# Reading the SpoVG Surface, One Swap at a Time

The surface this antibody Fv covers is a patch of β-strands and loops where greasy and charged groups sit side by side. Exposed phenylalanines offer flat hydrophobic faces, arginines and a lysine bring positive charge, and aspartates bring negative charge. A binder here has to satisfy all of them at once. The target is the septation regulator SpoVG from Eubacteriales. All structures here are models, and every effect on binding is a computed estimate that no experiment has tested.

The binder has a heavy chain (HC) and a light chain (LC), each numbered sequentially from its first residue. Each step makes one swap in the template, the best design so far, and a swap is kept only if the prediction improves.

Target sequence: MTITDIKIRKLIDEGKVRAVVSVTFDDSLVCHDIRVIAGEQREFIATPSRRTSDGTFIDIVHPINSAFRTFLEESVLKAYHEELDRRSQQQAPGE

Starting binder, the first template: VH: QVQLVQSGAEVRKPGASVKVSCKASGDTFLYDATSWVRQAPGQGLEWMGSISIYRAIIAYAQKFQGRVTITADESTSTAYMELSSLRSEDTAIYYCARQERNKPGLDSWGKGTLVTVSS VL: DIQMTQSPSTLSASIGDRVTITCRASEGISKGLAWYQQKPGKAPKLLIYKASTLQSGAPSRFSGSGSGTDFTLTISSLQPDDFATYYCQQYKSDAKTFGGGTKLEIK

Computed backbone of the complex, before any changes:
Amino acid sequence: MTITDIKIRKLIDEGKVRAVVSVTFDDSLVCHDIRVIAGEQREFIATPSRRTSDGTFIDIVHPINSAFRTFLEESVLKAYHEELDRRSQQQAPGE
Amino acid sequence: QVQLVQSGAEVRKPGASVKVSCKASGDTFLYDATSWVRQAPGQGLEWMGSISIYRAIIAYAQKFQGRVTITADESTSTAYMELSSLRSEDTAIYYCARQERNKPGLDSWGKGTLVTVSS
Amino acid sequence: DIQMTQSPSTLSASIGDRVTITCRASEGISKGLAWYQQKPGKAPKLLIYKASTLQSGAPSRFSGSGSGTDFTLTISSLQPDDFATYYCQQYKSDAKTFGGGTKLEIK
């Protein structure tokens, strides 16, 4: 399974959630609402989940092995930082 | 099965603060939620608050809002609970307990930390 | 925060009895309810979650029922190991409140 596109849908400047991301797999399947989370020691991703009427969370989409989880996370974080860099280059620096 | 190891008993004077730690075994701490539950001598269980790093949720019982701070350190798999402005009625055993990612219920508990508040 | 009312506060029963403990939520919680057992000097132990799902390792004589606001914990045939205090807890909201507890004592 390959990642064929990553789109940063929204950058969030404050709070723990820093970005909302869509990932396309094999040019065939898109997963929306992947989130970049600012942890205290590192950034990580959260995949989509839903809270049920009894308060339990259910994963909608998630990696089922650690190798793919790491690959997905590294790919999304790379795209996130590239987008941050692209925006900083487009803004006029003071002085 | 996740095991939770809590820090040792504490004695404090009224008005002080206390910080209790809870170290989780295994590698699921990022995904699990940690709750803090206290029990005064001869009394029932009282939920204080919970933290989930993965879900970016921290919640506190209304009774403790403003006095309790719950934090977590993923690198050490350790949750912390700090209770400030201590009173004698805060004397209790303080438990940490874990909820698995997609399964409700507190299925692993620490042995408890006795906090005694006396003048 | 959602209030959880347990009854009775104390219950005396004999080995072999069928025991029922009730828990009422101040608002609808669907099936967002857990039951815990606690013995003196020990941490609580999860028995039931989602109102009626038995936790792995819990004895099959324990069962739970209910939805919405009214819930019951039933022990079908009381054993010596079952004399303990039982707590319900709602987890529908972020504030995961406990009931006041029911102490089950030997008659």

## HC: Y to S at position 54

Q: HC Y54, in CDR-H2, lies against target F44 and A46, and its side chain hydrogen-bonds to T47, including T47's backbone. What does a small serine do here?

A: Predicted affinity is lower, and the template stays. S54 only grazes A46, and neighboring HC R55 loses its hydrogen bond to S49. Serine is polar but probably too small to replace the ring's contacts.

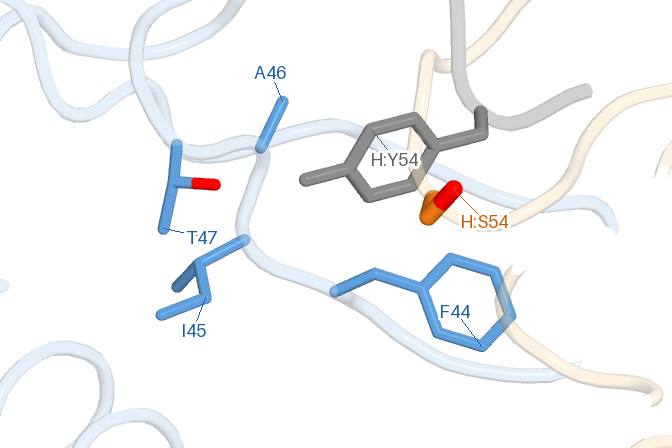
HC Y to S at position 54, with the old side chain gray, the new one orange and target F44, I45, A46 and T47 blue. Here and below, any dashes link polar atoms that lie close in one sampled model; the text goes by what most predictions agree on, which may be fewer bonds.

## HC: Y to L at position 31

Q: HC Y31, in CDR-H1, hydrogen-bonds to target R69. How does leucine compare?

A: It underperforms the template in silico, so Y31 remains. L31 still rests against R69 but cannot hydrogen-bond to it, which likely costs more than the new contacts nearby (HC A56 with I37, HC D73 with Q41) return.

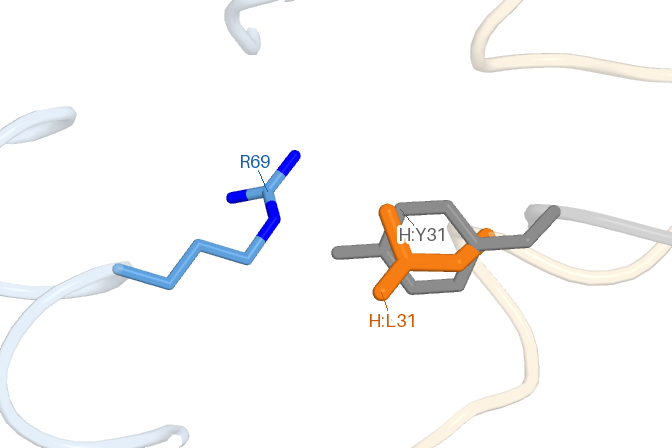
HC Y to L at position 31, beside target R69.

## HC: Y to K at position 31

Q: At the same position, what if the tyrosine that bonds to R69 becomes a lysine?

A: This swap also comes out behind in the prediction, and the template is unchanged. K31 makes no lasting contact with the target, plausibly because its positive charge is repelled by R69. HC L30 also loses F44, and LC S30 loses D54.

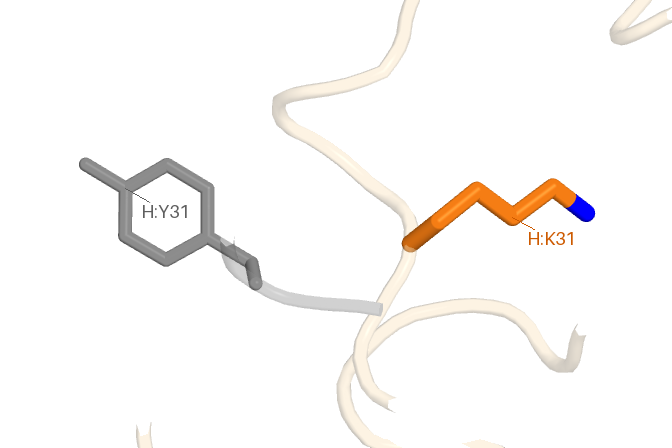
HC Y to K at position 31, with the old binder laid onto the new model and no target residue close enough to be drawn.

## LC: Y to K at position 91

Q: LC Y91, in CDR-L3, has only light contact with target R51, D54, G55 and T56. Does lysine suit this spot?

A: Predicted affinity drops, and the swap is not kept. K91 just brushes D54 and G55, although LC K50 now reaches T56. Lysine's charge could in principle attract D54, but the model shows no salt bridge to make up for the lost aromatic ring.

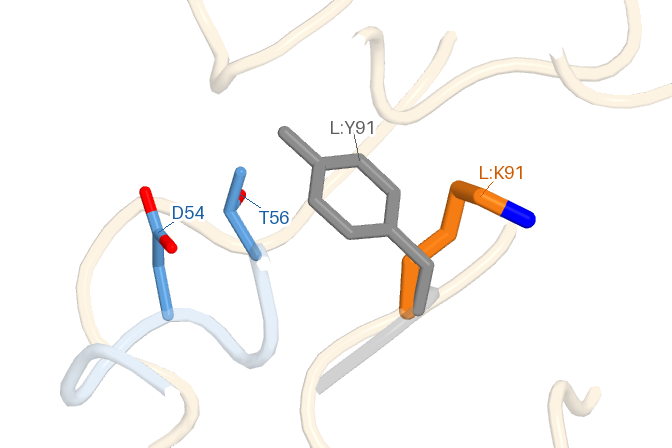
LC Y to K at position 91, near target D54 and T56.

## HC: R to P at position 55

Q: HC R55, in CDR-H2, hydrogen-bonds to target S49 and lies along F57. What follows from putting proline there?

A: The design falls far behind the template in the prediction and is dropped. The model cannot place P55 reliably, so contacts don't explain the size of the loss. Proline's stiff ring may simply not fit this loop.

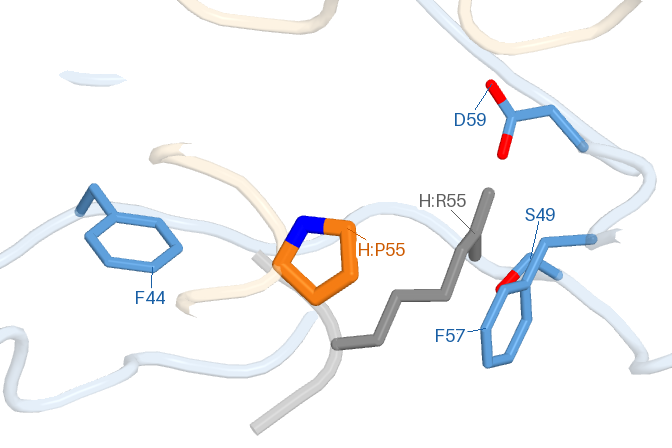
HC R to P at position 55, around target F44, S49, F57 and D59.

## LC: S to N at position 30

Q: LC S30, in CDR-L1, touches target S53 and D54. What does the longer, still polar asparagine change?

A: Almost nothing in predicted affinity, so the template stands. N30's side chain hydrogen-bonds to the backbone of S53, and the backbone of LC K31 bonds to D54, but N30's own contact with D54 is gone. Gains and losses may cancel.

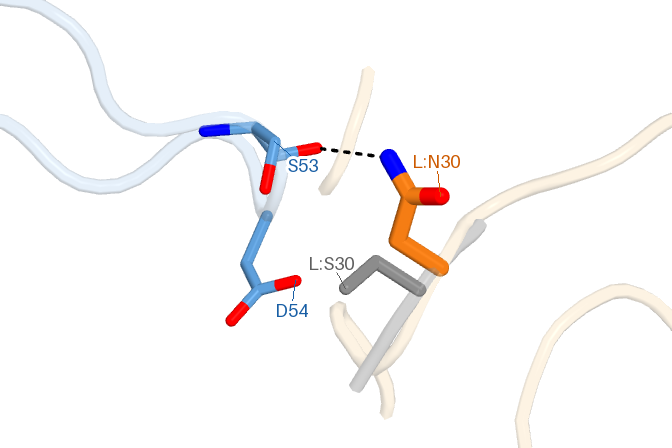
LC S to N at position 30, beside target S53 and D54.

## HC: R to L at position 55

Q: Back at HC position 55, where arginine bonds to S49 and covers F57, what happens with leucine?

A: It performs about level with the template in silico, and R55 stays. L55 keeps F57 but gives up S49. The hydrophobic contact may therefore matter more than that hydrogen bond, though shifts elsewhere, such as HC N102 bonding to the backbone of D59, blur the picture.

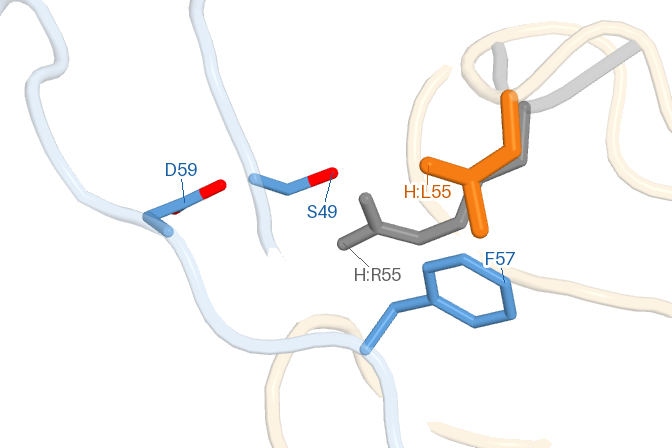
HC R to L at position 55, with target S49, F57 and D59.

## HC: R to Q at position 55

Q: And glutamine, which is polar like arginine but uncharged?

A: Again there is no real difference in the prediction, and the template carries on. Q55 keeps both the S49 hydrogen bond and the F57 contact, so a near tie is unsurprising. In this template, the positive charge itself seems to add little.

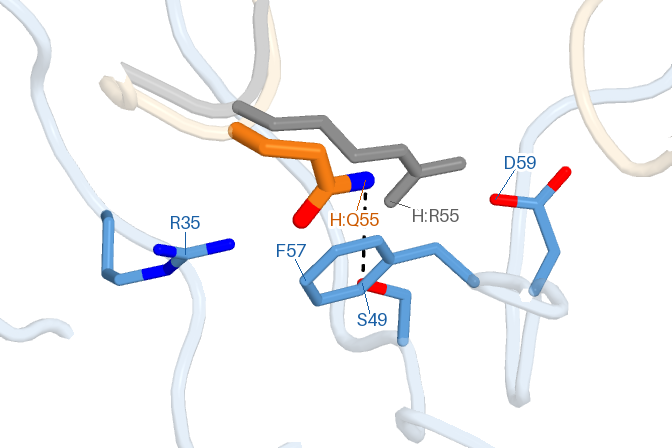
HC R to Q at position 55, near target R35, S49, F57 and D59.

## LC: S to N at position 93

Q: LC S93, in CDR-L3, just grazes target R51. Does asparagine do more?

A: Predicted affinity holds steady, so the swap is not adopted. A new hydrogen bond to R51 appears, but it comes from N93's backbone rather than its new side chain. LC K50 also gains T56. Neither change moves the estimate.

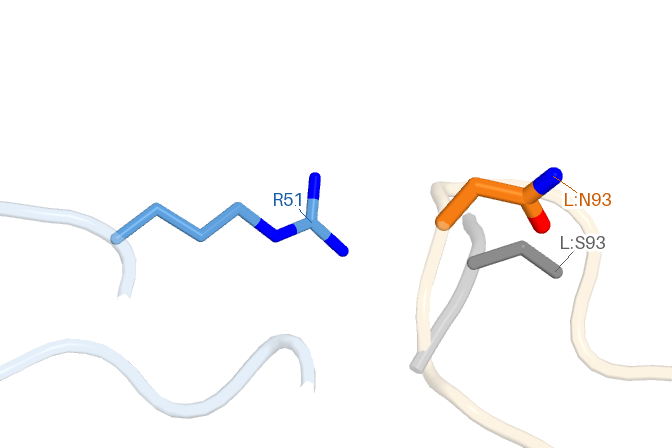
LC S to N at position 93, beside target R51.

## LC: G to A at position 32

Q: LC G32, in CDR-L1, lightly touches target D54. Can it take one extra methyl group?

A: The prediction turns sharply worse, and G32 stays. A32 has no reliable placement in the model, so the contacts give no explanation. One possibility is that this spot has no room for a side chain.

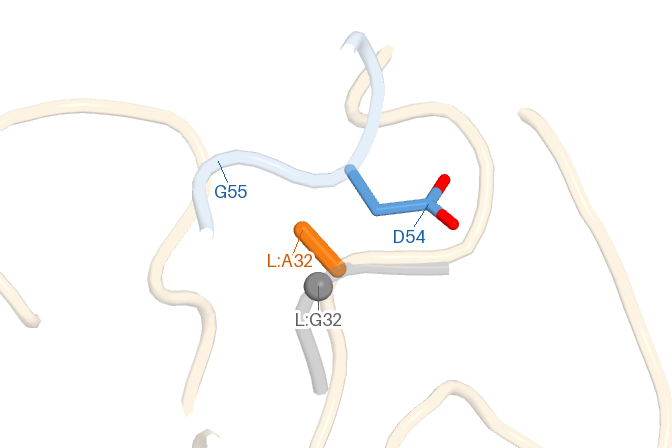
LC G to A at position 32, near target D54 and G55.

## HC: I to F at position 57

Q: HC I57, in CDR-H2, sits against the target's own F57. Would an aromatic partner change the result?

A: The two designs are predicted to be about equal, and the template keeps I57. The binder's new F57 finds no lasting contact with the target, while HC N102 gains a hydrogen bond to the backbone of D59. That gain may offset the loss.

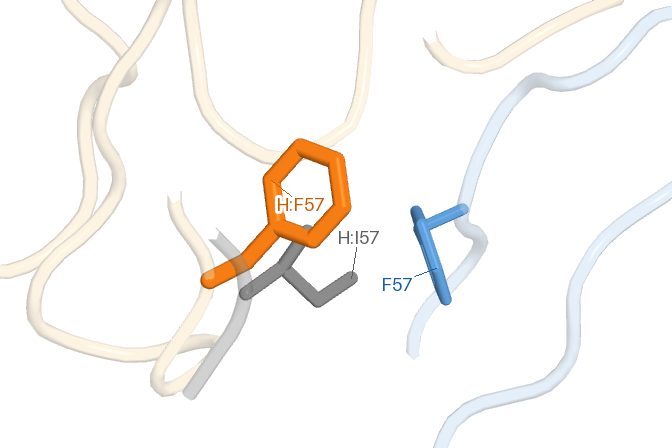
HC I to F at position 57, beside target F57.

## HC: R to N at position 101

Q: HC R101, in CDR-H3, forms a salt bridge with target D59. What if a shorter, neutral asparagine takes over?

A: This design outperforms the template in silico and becomes the new template. N101 hydrogen-bonds to D59, HC Y54 now also touches D59, and HC N102's side chain bonds to D59's backbone. LC S30 loses D54. The smaller side chain may let its neighbors share D59, though the model cannot separate these effects.

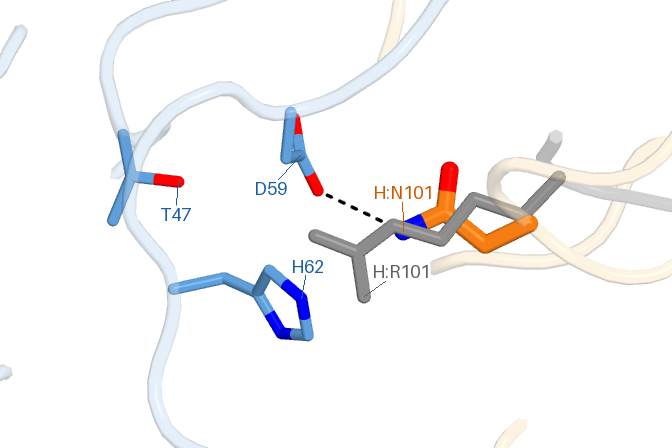
HC R to N at position 101, with target T47, D59 and H62.

## HC: Y to F at position 54

Q: In the new template, HC Y54 touches target F44, A46 and D59 and hydrogen-bonds to T47. What if only its hydroxyl is removed?

A: Predicted affinity falls steeply, and Y54 stays. F54 keeps A46 but loses F44, D59 and both bonds to T47. Phenylalanine cannot make side-chain hydrogen bonds, which likely explains much of the drop, although several contacts around it shift too.

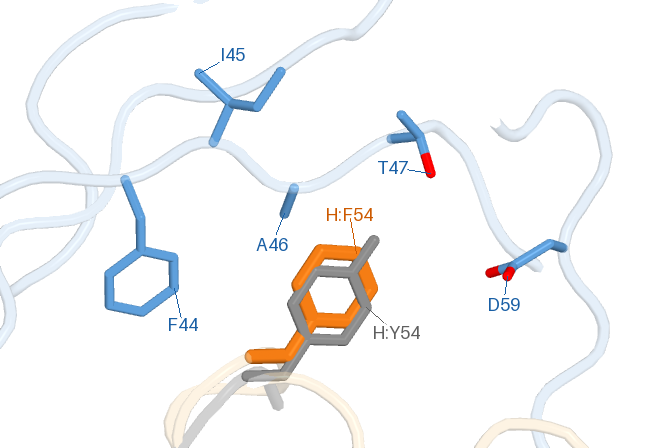
HC Y to F at position 54, around target F44, I45, A46, T47 and D59.

## HC: A to V at position 56

Q: HC A56, in CDR-H2, barely meets target K16. What does the bulkier valine do?

A: It comes out ahead in the prediction and joins the template. V56 covers both K16 and I37, while HC Y54 loses D59 and the backbone of HC S75 loses Q41. More hydrophobic surface against I37 is the likely benefit.

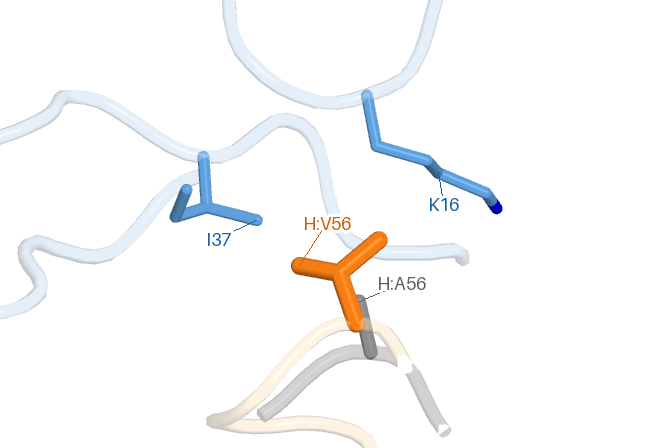
HC A to V at position 56, beside target K16 and I37.

## LC: Y to K at position 91, in the updated template

Q: LC Y91 now rests firmly on target D54. Does lysine fare differently in this setting?

A: No, predicted affinity is lower once more, and Y91 stays. K91 has only glancing contact with R51, D54 and G55, while LC S30 picks up S53. As before, the loss of the aromatic ring is the simplest reading.

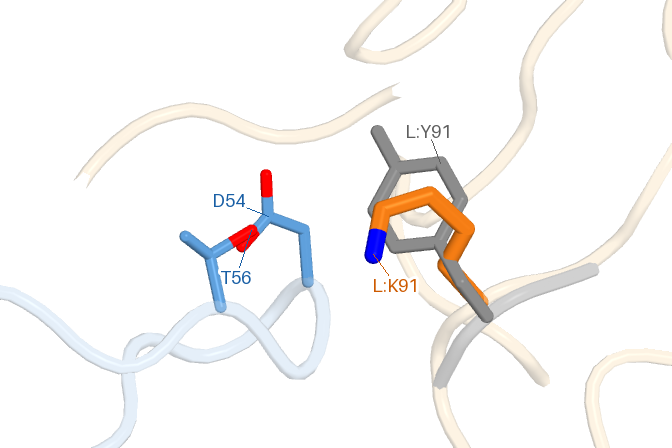
LC Y to K at position 91 in the updated template, near target D54 and T56.

## HC: N to F at position 102

Q: HC N102, in CDR-H3, touches target I58 and D59, and its side chain hydrogen-bonds to D59, backbone included. What does phenylalanine do in its place?

A: The swap fares far worse in the prediction and is rejected. F102 still leans on D59 but loses the hydrogen bonds, and HC N101 loses its own bond to D59. A nonpolar ring is probably a poor partner for an acidic residue.

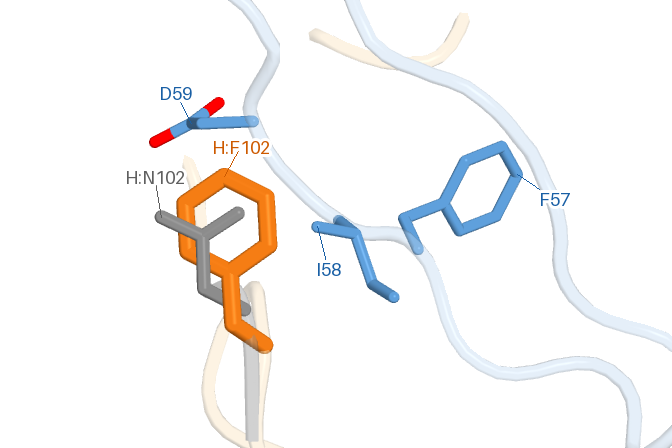
HC N to F at position 102, with target F57, I58 and D59.

## LC: K to R at position 31

Q: LC K31, in CDR-L1, lightly touches target D54. Does arginine, with the same charge, alter anything?

A: Hardly, since the prediction puts the two level and the template keeps K31. R31's backbone hydrogen-bonds to D54, but its side chain adds no clear contact. Like charge for like charge fits a neutral result.

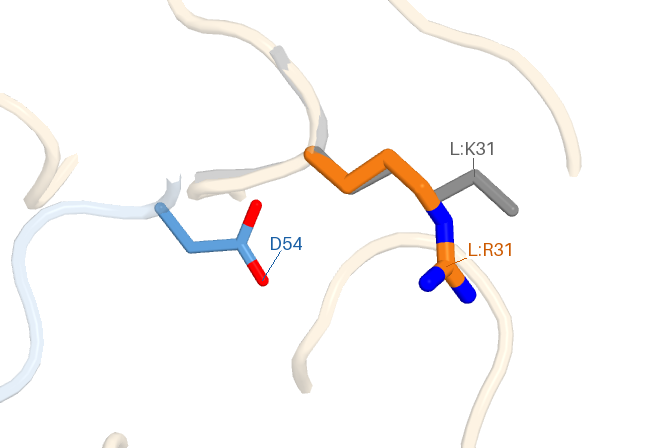
LC K to R at position 31, beside target D54.

## HC: L to F at position 30

Q: HC L30, in CDR-H1, rests on target F44. How does a larger aromatic side chain compare?

A: Predicted affinity is higher, and F30 enters the template. It covers R42 as well as F44, while HC I53 gives up F44. The broader ring probably offers more contact surface.

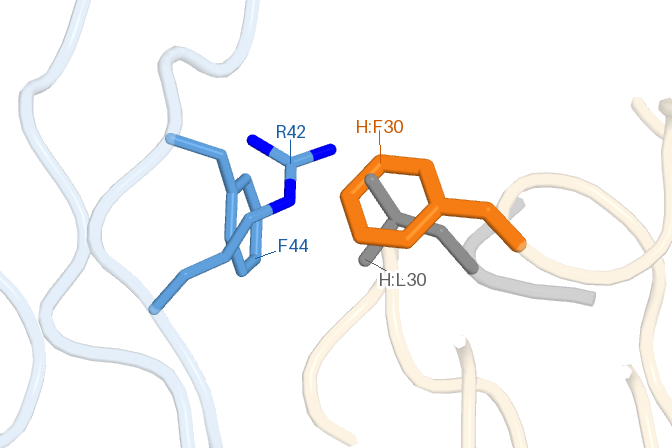
HC L to F at position 30, beside target R42 and F44.

## The best design

The best design carries three HC swaps: R to N at position 101, A to V at position 56 and L to F at position 30. Together they put it far ahead of the starting design in the prediction.

Best binder: VH: QVQLVQSGAEVRKPGASVKVSCKASGDTFFYDATSWVRQAPGQGLEWMGSISIYRVIIAYAQKFQGRVTITADESTSTAYMELSSLRSEDTAIYYCARQENNKPGLDSWGKGTLVTVSS VL: DIQMTQSPSTLSASIGDRVTITCRASEGISKGLAWYQQKPGKAPKLLIYKASTLQSGAPSRFSGSGSGTDFTLTISSLQPDDFATYYCQQYKSDAKTFGGGTKLEIK

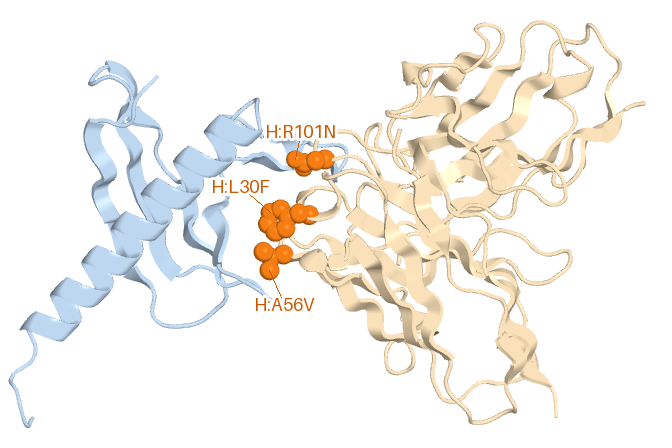
The whole complex, with the target pale blue, the binder pale orange and the side chains that differ from the start shown as orange spheres.

## What this target wants from a binder

The predictions favor a heavy chain that matches each part of the patch with its own chemistry. At HC 54 they favor tyrosine, which combines an aromatic ring for F44 and A46 with hydrogen bonds to T47. Serine and phenylalanine each lose much of that, and both score worse. Around D59, asparagine at HC 101 and 102 is favored, and a greasy ring at 102 is best avoided.

Along the edge of the patch, the predictions favor more hydrophobic surface: phenylalanine at HC 30 against F44 and R42, and valine at HC 56 near K16 and I37. Tyrosine suits HC 31 beside R69 better than leucine or lysine does.

HC 55 accepts arginine, leucine or glutamine, but not proline. Those swaps were tried before position 101 changed, however, and in the best design R55 also forms a salt bridge with D59, so its charge may now matter more.

On the light chain, the predictions favor keeping tyrosine at 91 and glycine at 32, while 30, 31 and 93 tolerate the modest polar or like-charge swaps tried. LC K92 and D94 both contact R51 in the model but were never varied, so their importance remains open.